# Fitting a helical minibinder to a GYD domain

One small alanine on the target had a cluster of the binder's phenylalanines gathered around it. It belonged to a largely helical patch, rich in alanine and methionine, on a GYD domain-containing protein from Rhodospirillaceae.

Here was our target: MSKYVFIAKYSIDAIKGMISSPQDRKDAIGKLLSAAGMSMTDCFFSPSSARVVLIAEGPAKARDALVMMIMASGSFDLDSEVIDIVDSDEFIDCMKQAGQLVSAYKAAGQ

And here was the starting minibinder, 78 residues long: SKKEKLEKEKEEIRDEFLDQLFELFDEFMQKLAKIFKKNGGKYDKEEVRKAQKEFQSQLEELIDNALEKQEKAKEKYS

Predicted complex (target, then binder):
């Protein structure tokens, strides 16, 4: 299971709609994630930038489905960010693996 | 075991939902293409908003259906 950060900005129409009829957006996101087989780690909202920040875990197919939903819903600006994340120990392992690749690549020029 | 069977059924429910969502998204993109062609290479705001509302309504049905299947699976293997 991979972990992701989704950062999406609400459209002006979505903001107007939410002000007119306040909704529990975290609950709605939670239902979508459950249907897609993802789990929610955290969900934050930024009133100053009109963004939702969702931290979730799940398979890559579910990640892609969420991106498609963001594009189709009309609630968000077209730009969305999905950032794959790892913990500190896993990041160390990535750096070790990168070092091995760098060494192997240079050998080809020798 | 009942745990293994439940997890397998949950995975099947998820995979079905994701397939249905991808199909729904493809239908949405086809509607946008028709709107674009119909309006001389421009997107009419009202027609796009209507298509987006249809997509959202159908997505809500897919979500509700998946959640109902998950509850039934939990009862079946409780």

That alanine was Ala72, and the rings were the binder's Phe25 and Phe28, on helix 1, and Phe55, on helix 2. Each variant made one swap in the running best, initially this starting design. Every structure and every effect on binding came from computation, and none was measured.

## 1. F28Y

We begin with F28Y, which added a hydroxyl to the binder ring resting against target Ala72. Relative to the running best, it weakened the predicted association. Tyr28 kept that contact and hydrogen-bonded to the alanine's backbone, but binder Phe55 lost target Met69. The new bond may not have repaid the cost of fitting a polar group there.

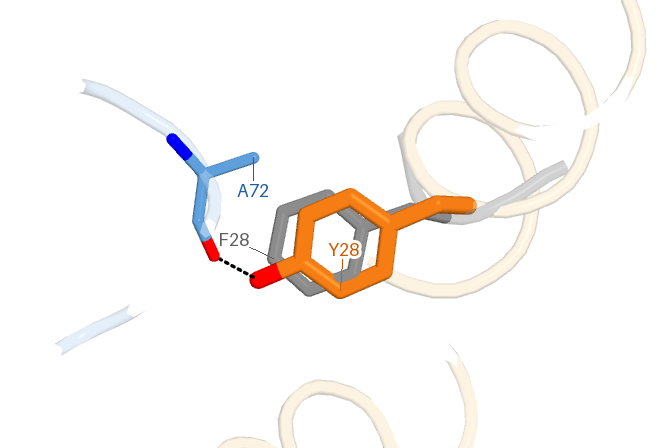
F28Y beside target Ala72, with the old side chain in gray, the new one in orange and the target in blue. Throughout, dashed lines are the polar contacts of just the one model drawn; a bond that most other predictions lack is treated as absent in the text.

## 2. F25M

Binder Phe25, which lay across target Met68, Met71 and Ala72, became methionine. Think of F25M as a large downgrade to predicted binding. Met25 reached only Met68 and Met69, while binder Leu21, Gln52 and Phe55 lost target Ala65, Gly74 and Ala72, respectively. The broad ring probably helped seat both helices.

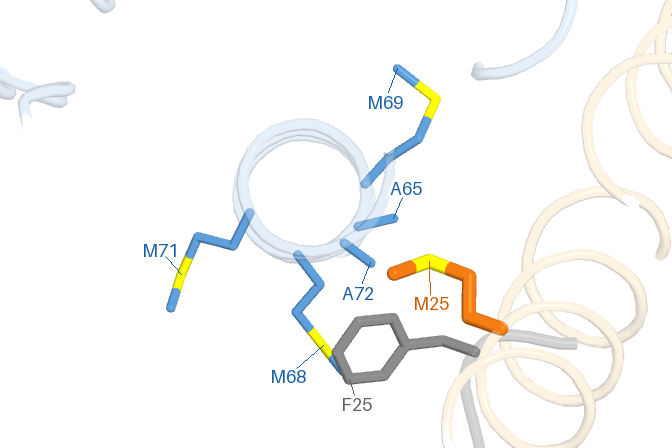
F25M among target Ala65, Met68, Met69, Met71 and Ala72.

## 3. F17L

Earlier along helix 1, leucine replaced Phe17, which nestled against target Leu32, Ala35 and Ala36. F17L versus the running best: much weaker, as modelled. The binder could no longer be placed reliably, so we had no new contacts to read. Perhaps leucine was too small to cover that patch.

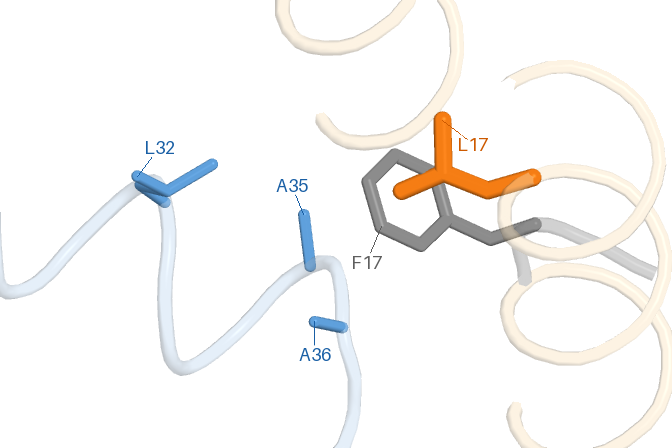
F17L with target Leu32, Ala35 and Ala36.

## 4. F55V

Over on helix 2, Phe55 leaned on target Met69 and Ala72, and the swap was to valine. Relative to the running best, F55V weakened the computed association. Valine lost Met69 and only grazed Ala72. It apparently lacked the reach, and its branching near the backbone also tends to suit helices poorly.

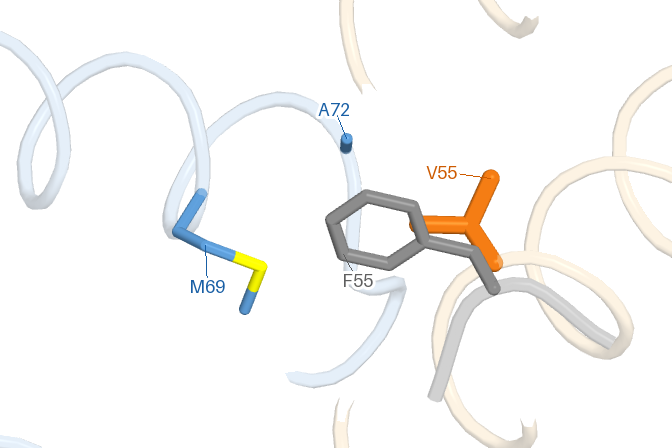
F55V with target Met69 and Ala72.

## 5. F17Y

Back at binder Phe17, F17Y put a hydroxyl on the ring facing target Leu32, Ala35 and Ala36. Think of it as a steep downgrade to expected binding. No trustworthy bound arrangement emerged, so contacts could not explain the result. One possibility was that these nonpolar side chains offered the hydroxyl no partner.

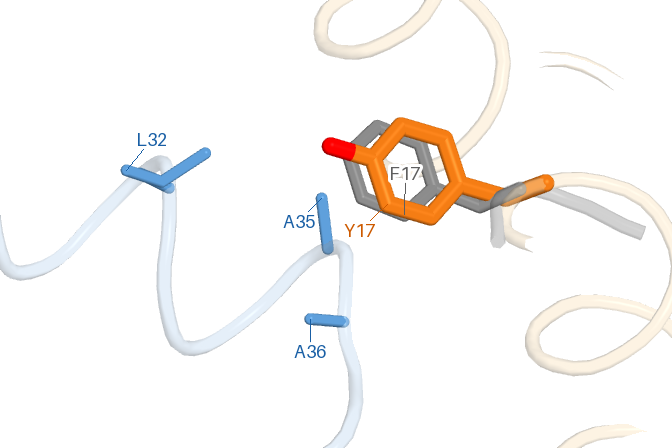
F17Y with target Leu32, Ala35 and Ala36.

## 6. L21M

Leu21, on binder helix 1, touched target Ala65 and was exchanged for methionine. L21M versus the running best: stronger, by prediction. Met21 kept Ala65 and also reached target Met69. Its longer, flexible chain plausibly filled nonpolar space that leucine had left open. This swap was carried forward into the running best.

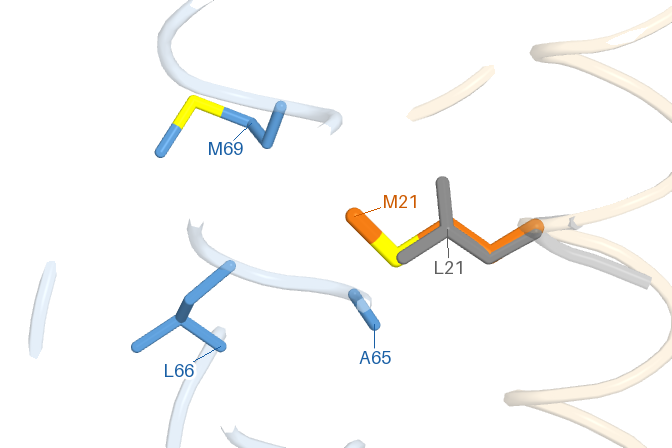
L21M near target Ala65, Leu66 and Met69.

## 7. K72A

The binder's own position 72, on helix 2, held a lysine with no lasting hold on the target, and K72A trimmed it to alanine. Relative to the running best, the predicted association was essentially unaltered. Alanine made no persistent contact either, which probably explained the indifference. The lysine stayed.

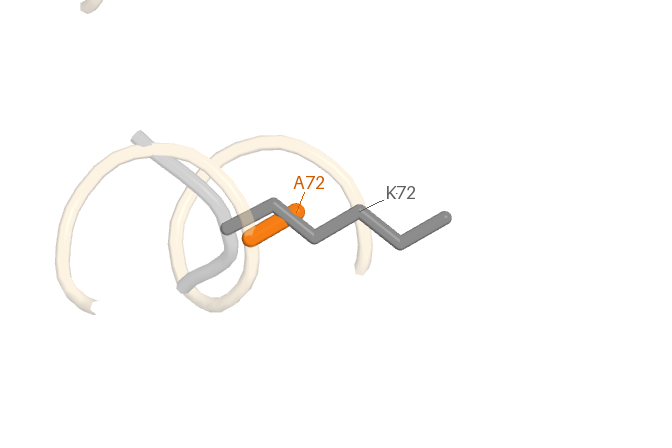
K72A on the binder, with no target residue near enough to draw.

## 8. F28Y with Met21

With Met21 in place, binder Phe28, still against target Ala72, again became tyrosine. Think of F28Y here as a major downgrade to modelled binding. Tyr28 touched Ala72 and bonded to its backbone, but this time binder Phe25 lost target Met71. Accommodating the hydroxyl seemed to disturb the neighboring rings.

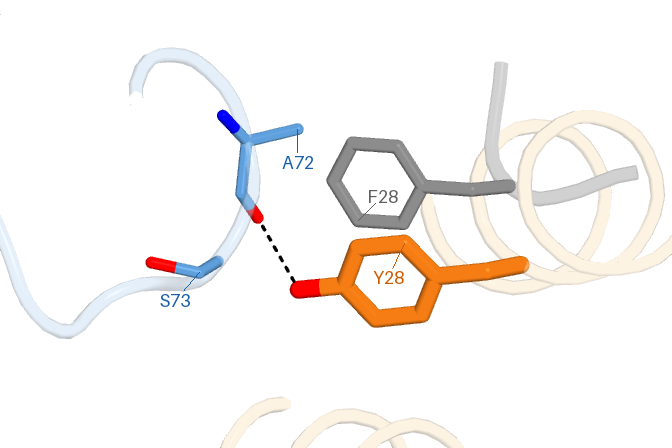
F28Y beside target Ala72 and Ser73.

## 9. F17W

Next, tryptophan enlarged the binder's Phe17 ring over target Leu32, Ala35 and Ala36. F17W versus the running best: far weaker in the prediction. Trp17 retained those partners, but look along the helix: binder Leu18 lost target Ala36, Met21 lost Met69, and Phe25 lost Met71. The extra bulk may have propped helix 1 away from the surface.

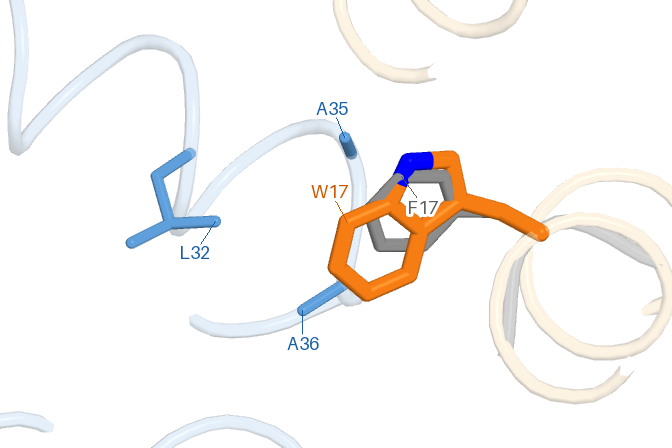
F17W with target Leu32, Ala35 and Ala36.

## 10. Q70Y

Gln70, late in binder helix 2, hydrogen-bonded to the side chain and backbone of target Ser34 before becoming tyrosine. Relative to the running best, Q70Y left the computed association about the same. Tyr70 lay against target Ala35 and bonded to its backbone, and binder Met21 gained target Leu32. It looked like an even trade, and the swap was not kept.

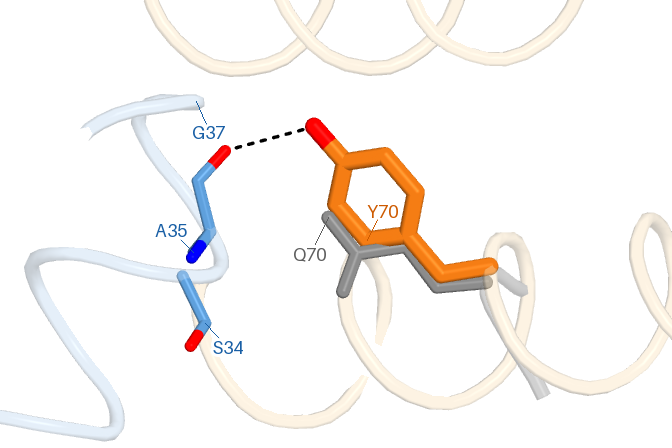
Q70Y near target Ser34, Ala35 and Gly37.

## 11. F55W

Binder Phe55, the ring on target Met69 and Ala72, now became tryptophan. Think of F55W as a large downgrade to predicted binding. Trp55 held both partners and added target Ser73, yet binder Phe25 came off target Met71. Taken with valine, this suggested a space suited to phenylalanine, where a bigger ring crowded its neighbors.

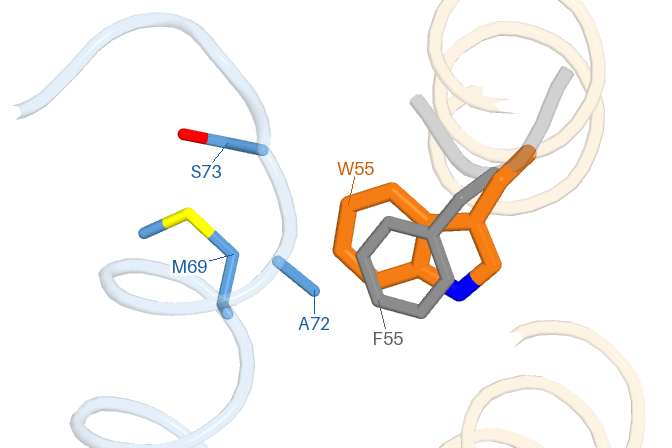
F55W with target Met69, Ala72 and Ser73.

## 12. I63L

Ile63, on binder helix 2, met target Lys31, Leu32 and Ala35 in the running best, and leucine moved its branch point. I63L versus the running best: much weaker, as computed. Leu63 retained only Leu32, and binder Ala66 also lost target Ala35. These side chains are isomers, so shape was the likely cause.

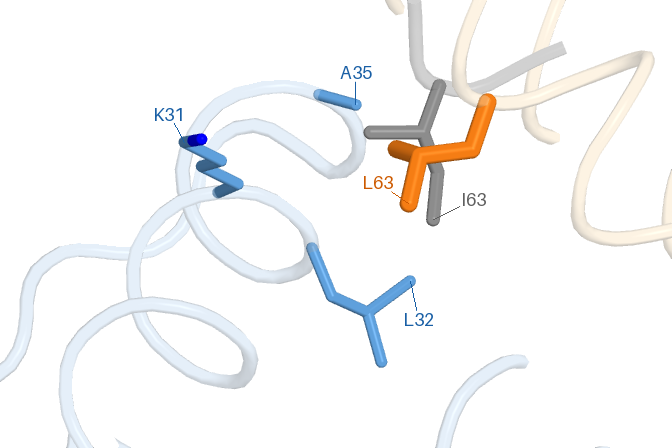
I63L with target Lys31, Leu32 and Ala35.

## 13. R14S

On binder helix 1, Arg14 lay along target Ala36 and the loop residue Gly37, and it was shortened to serine. Relative to the running best, R14S strengthened the predicted association. Ser14 hydrogen-bonded to the backbone of target Ala35 and Gly37, while binder Asp15 gained a salt bridge to target Lys61. A small polar residue may have fitted more snugly where the target's helix ended. Ser14 joined Met21 in the running best.

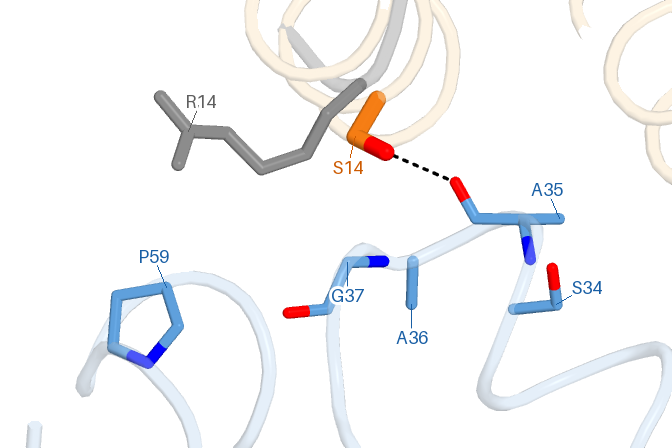
R14S near target Ser34, Ala35, Ala36, Gly37 and Pro59.

## 14. F28Y with Ser14 and Met21

On this new background, tyrosine once more replaced binder Phe28 against target Ala72. Think of F28Y as a downgrade to expected binding. The ring contact remained and the backbone hydrogen bond returned, but binder Phe25 lost target Met71 and Phe55 lost Met69. Again, the bond appeared to come at the expense of nearby packing.

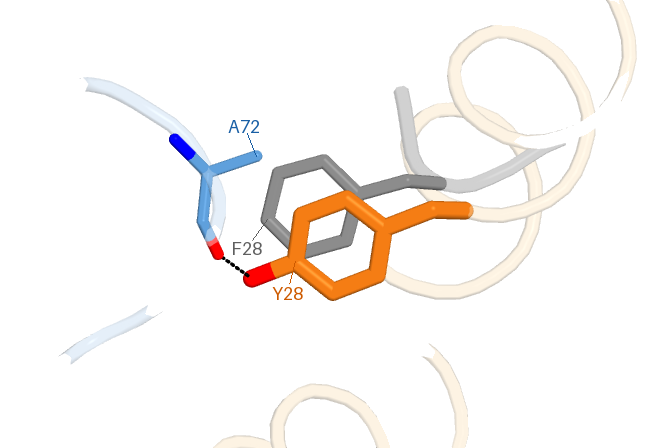
F28Y beside target Ala72.

## 15. Q52N

Gln52, on binder helix 2, rested on target Ser73 and Gly74, and asparagine shortened it by one carbon. Q52N versus the running best: weaker, as modelled. Asn52 bonded to the backbone of target Ala72 and Ser73, but binder Phe25 lost target Met71, and both Phe55 and Leu59 lost Met69. Reaching the backbone with a shorter chain may have shifted the binder off the methionines.

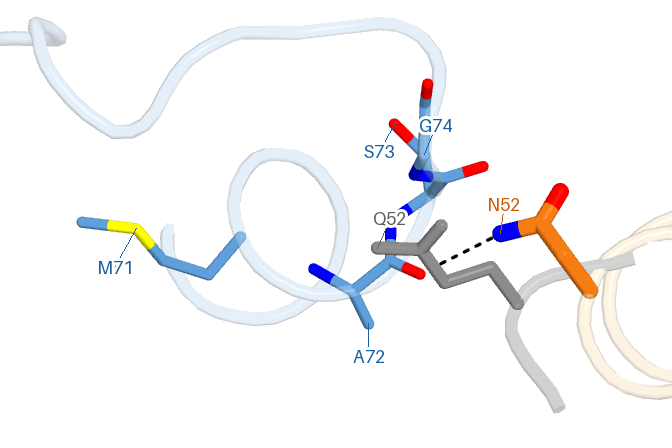
Q52N near target Met71, Ala72, Ser73 and Gly74.

## 16. F25L

Leucine took the place of binder Phe25 over target Met68, Met71 and Ala72. Relative to the running best, F25L weakened the predicted association. Leu25 held only Met68, while binder Gln52, Phe55 and Leu59 lost target Gly74, Ala72 and Met69, respectively. As with methionine, being nonpolar did not seem enough without the ring's breadth.

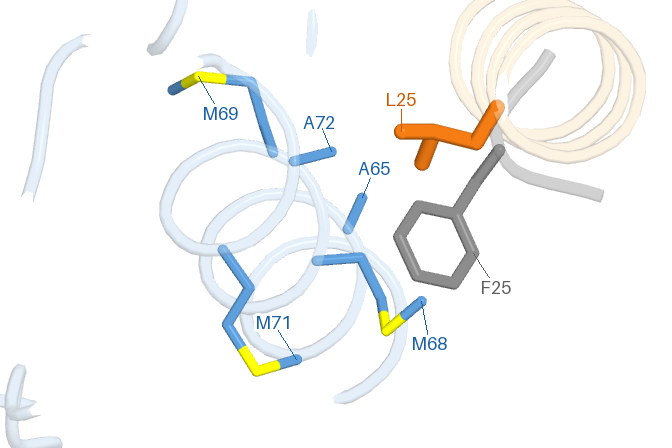
F25L among target Ala65, Met68, Met69, Met71 and Ala72.

## What this target wanted

The overall best design carried L21M and R14S. It was predicted to bind far better than the start, and its interface was modelled with confidence.

Here was its sequence: SKKEKLEKEKEEISDEFLDQMFELFDEFMQKLAKIFKKNGGKYDKEEVRKAQKEFQSQLEELIDNALEKQEKAKEKYS

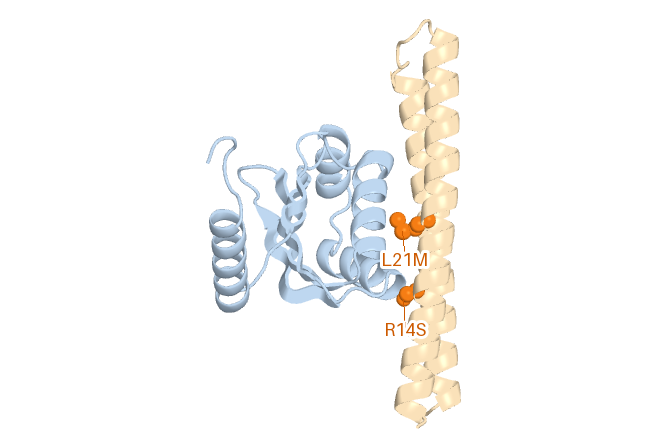
The whole final complex, with the target in pale blue, the binder in pale orange and the changed side chains, Ser14 and Met21, as orange spheres.

So what should you take away? The predictions favored a closely fitted nonpolar core. That meant binder Phe17 over target Leu32, Ala35 and Ala36, and binder Phe25, Phe28 and Phe55 around target Ala72 and the neighboring methionines. They preferred methionine at binder position 21, reaching target Met69, and isoleucine at 63, against target Lys31 and Leu32. Binder Leu18, Phe22, Leu59, Ala66 and Leu67 completed the packing, although none was varied.

At the rim, the predictions favored a small hydrogen-bonding serine at binder position 14 and glutamine over asparagine at 52. They accepted glutamine or tyrosine at 70, and lysine or alanine at 72, off the interface. The final model also had salt bridges from binder Asp15 and Asp19 to target Lys61, and from binder Arg49 to target Asp13, though their contributions were never isolated.

What the predictions disfavored was shrinking, enlarging or hydroxylating the core rings, wherever that was tried, and gaining a hydrogen bond at the cost of packing against the target's methionines.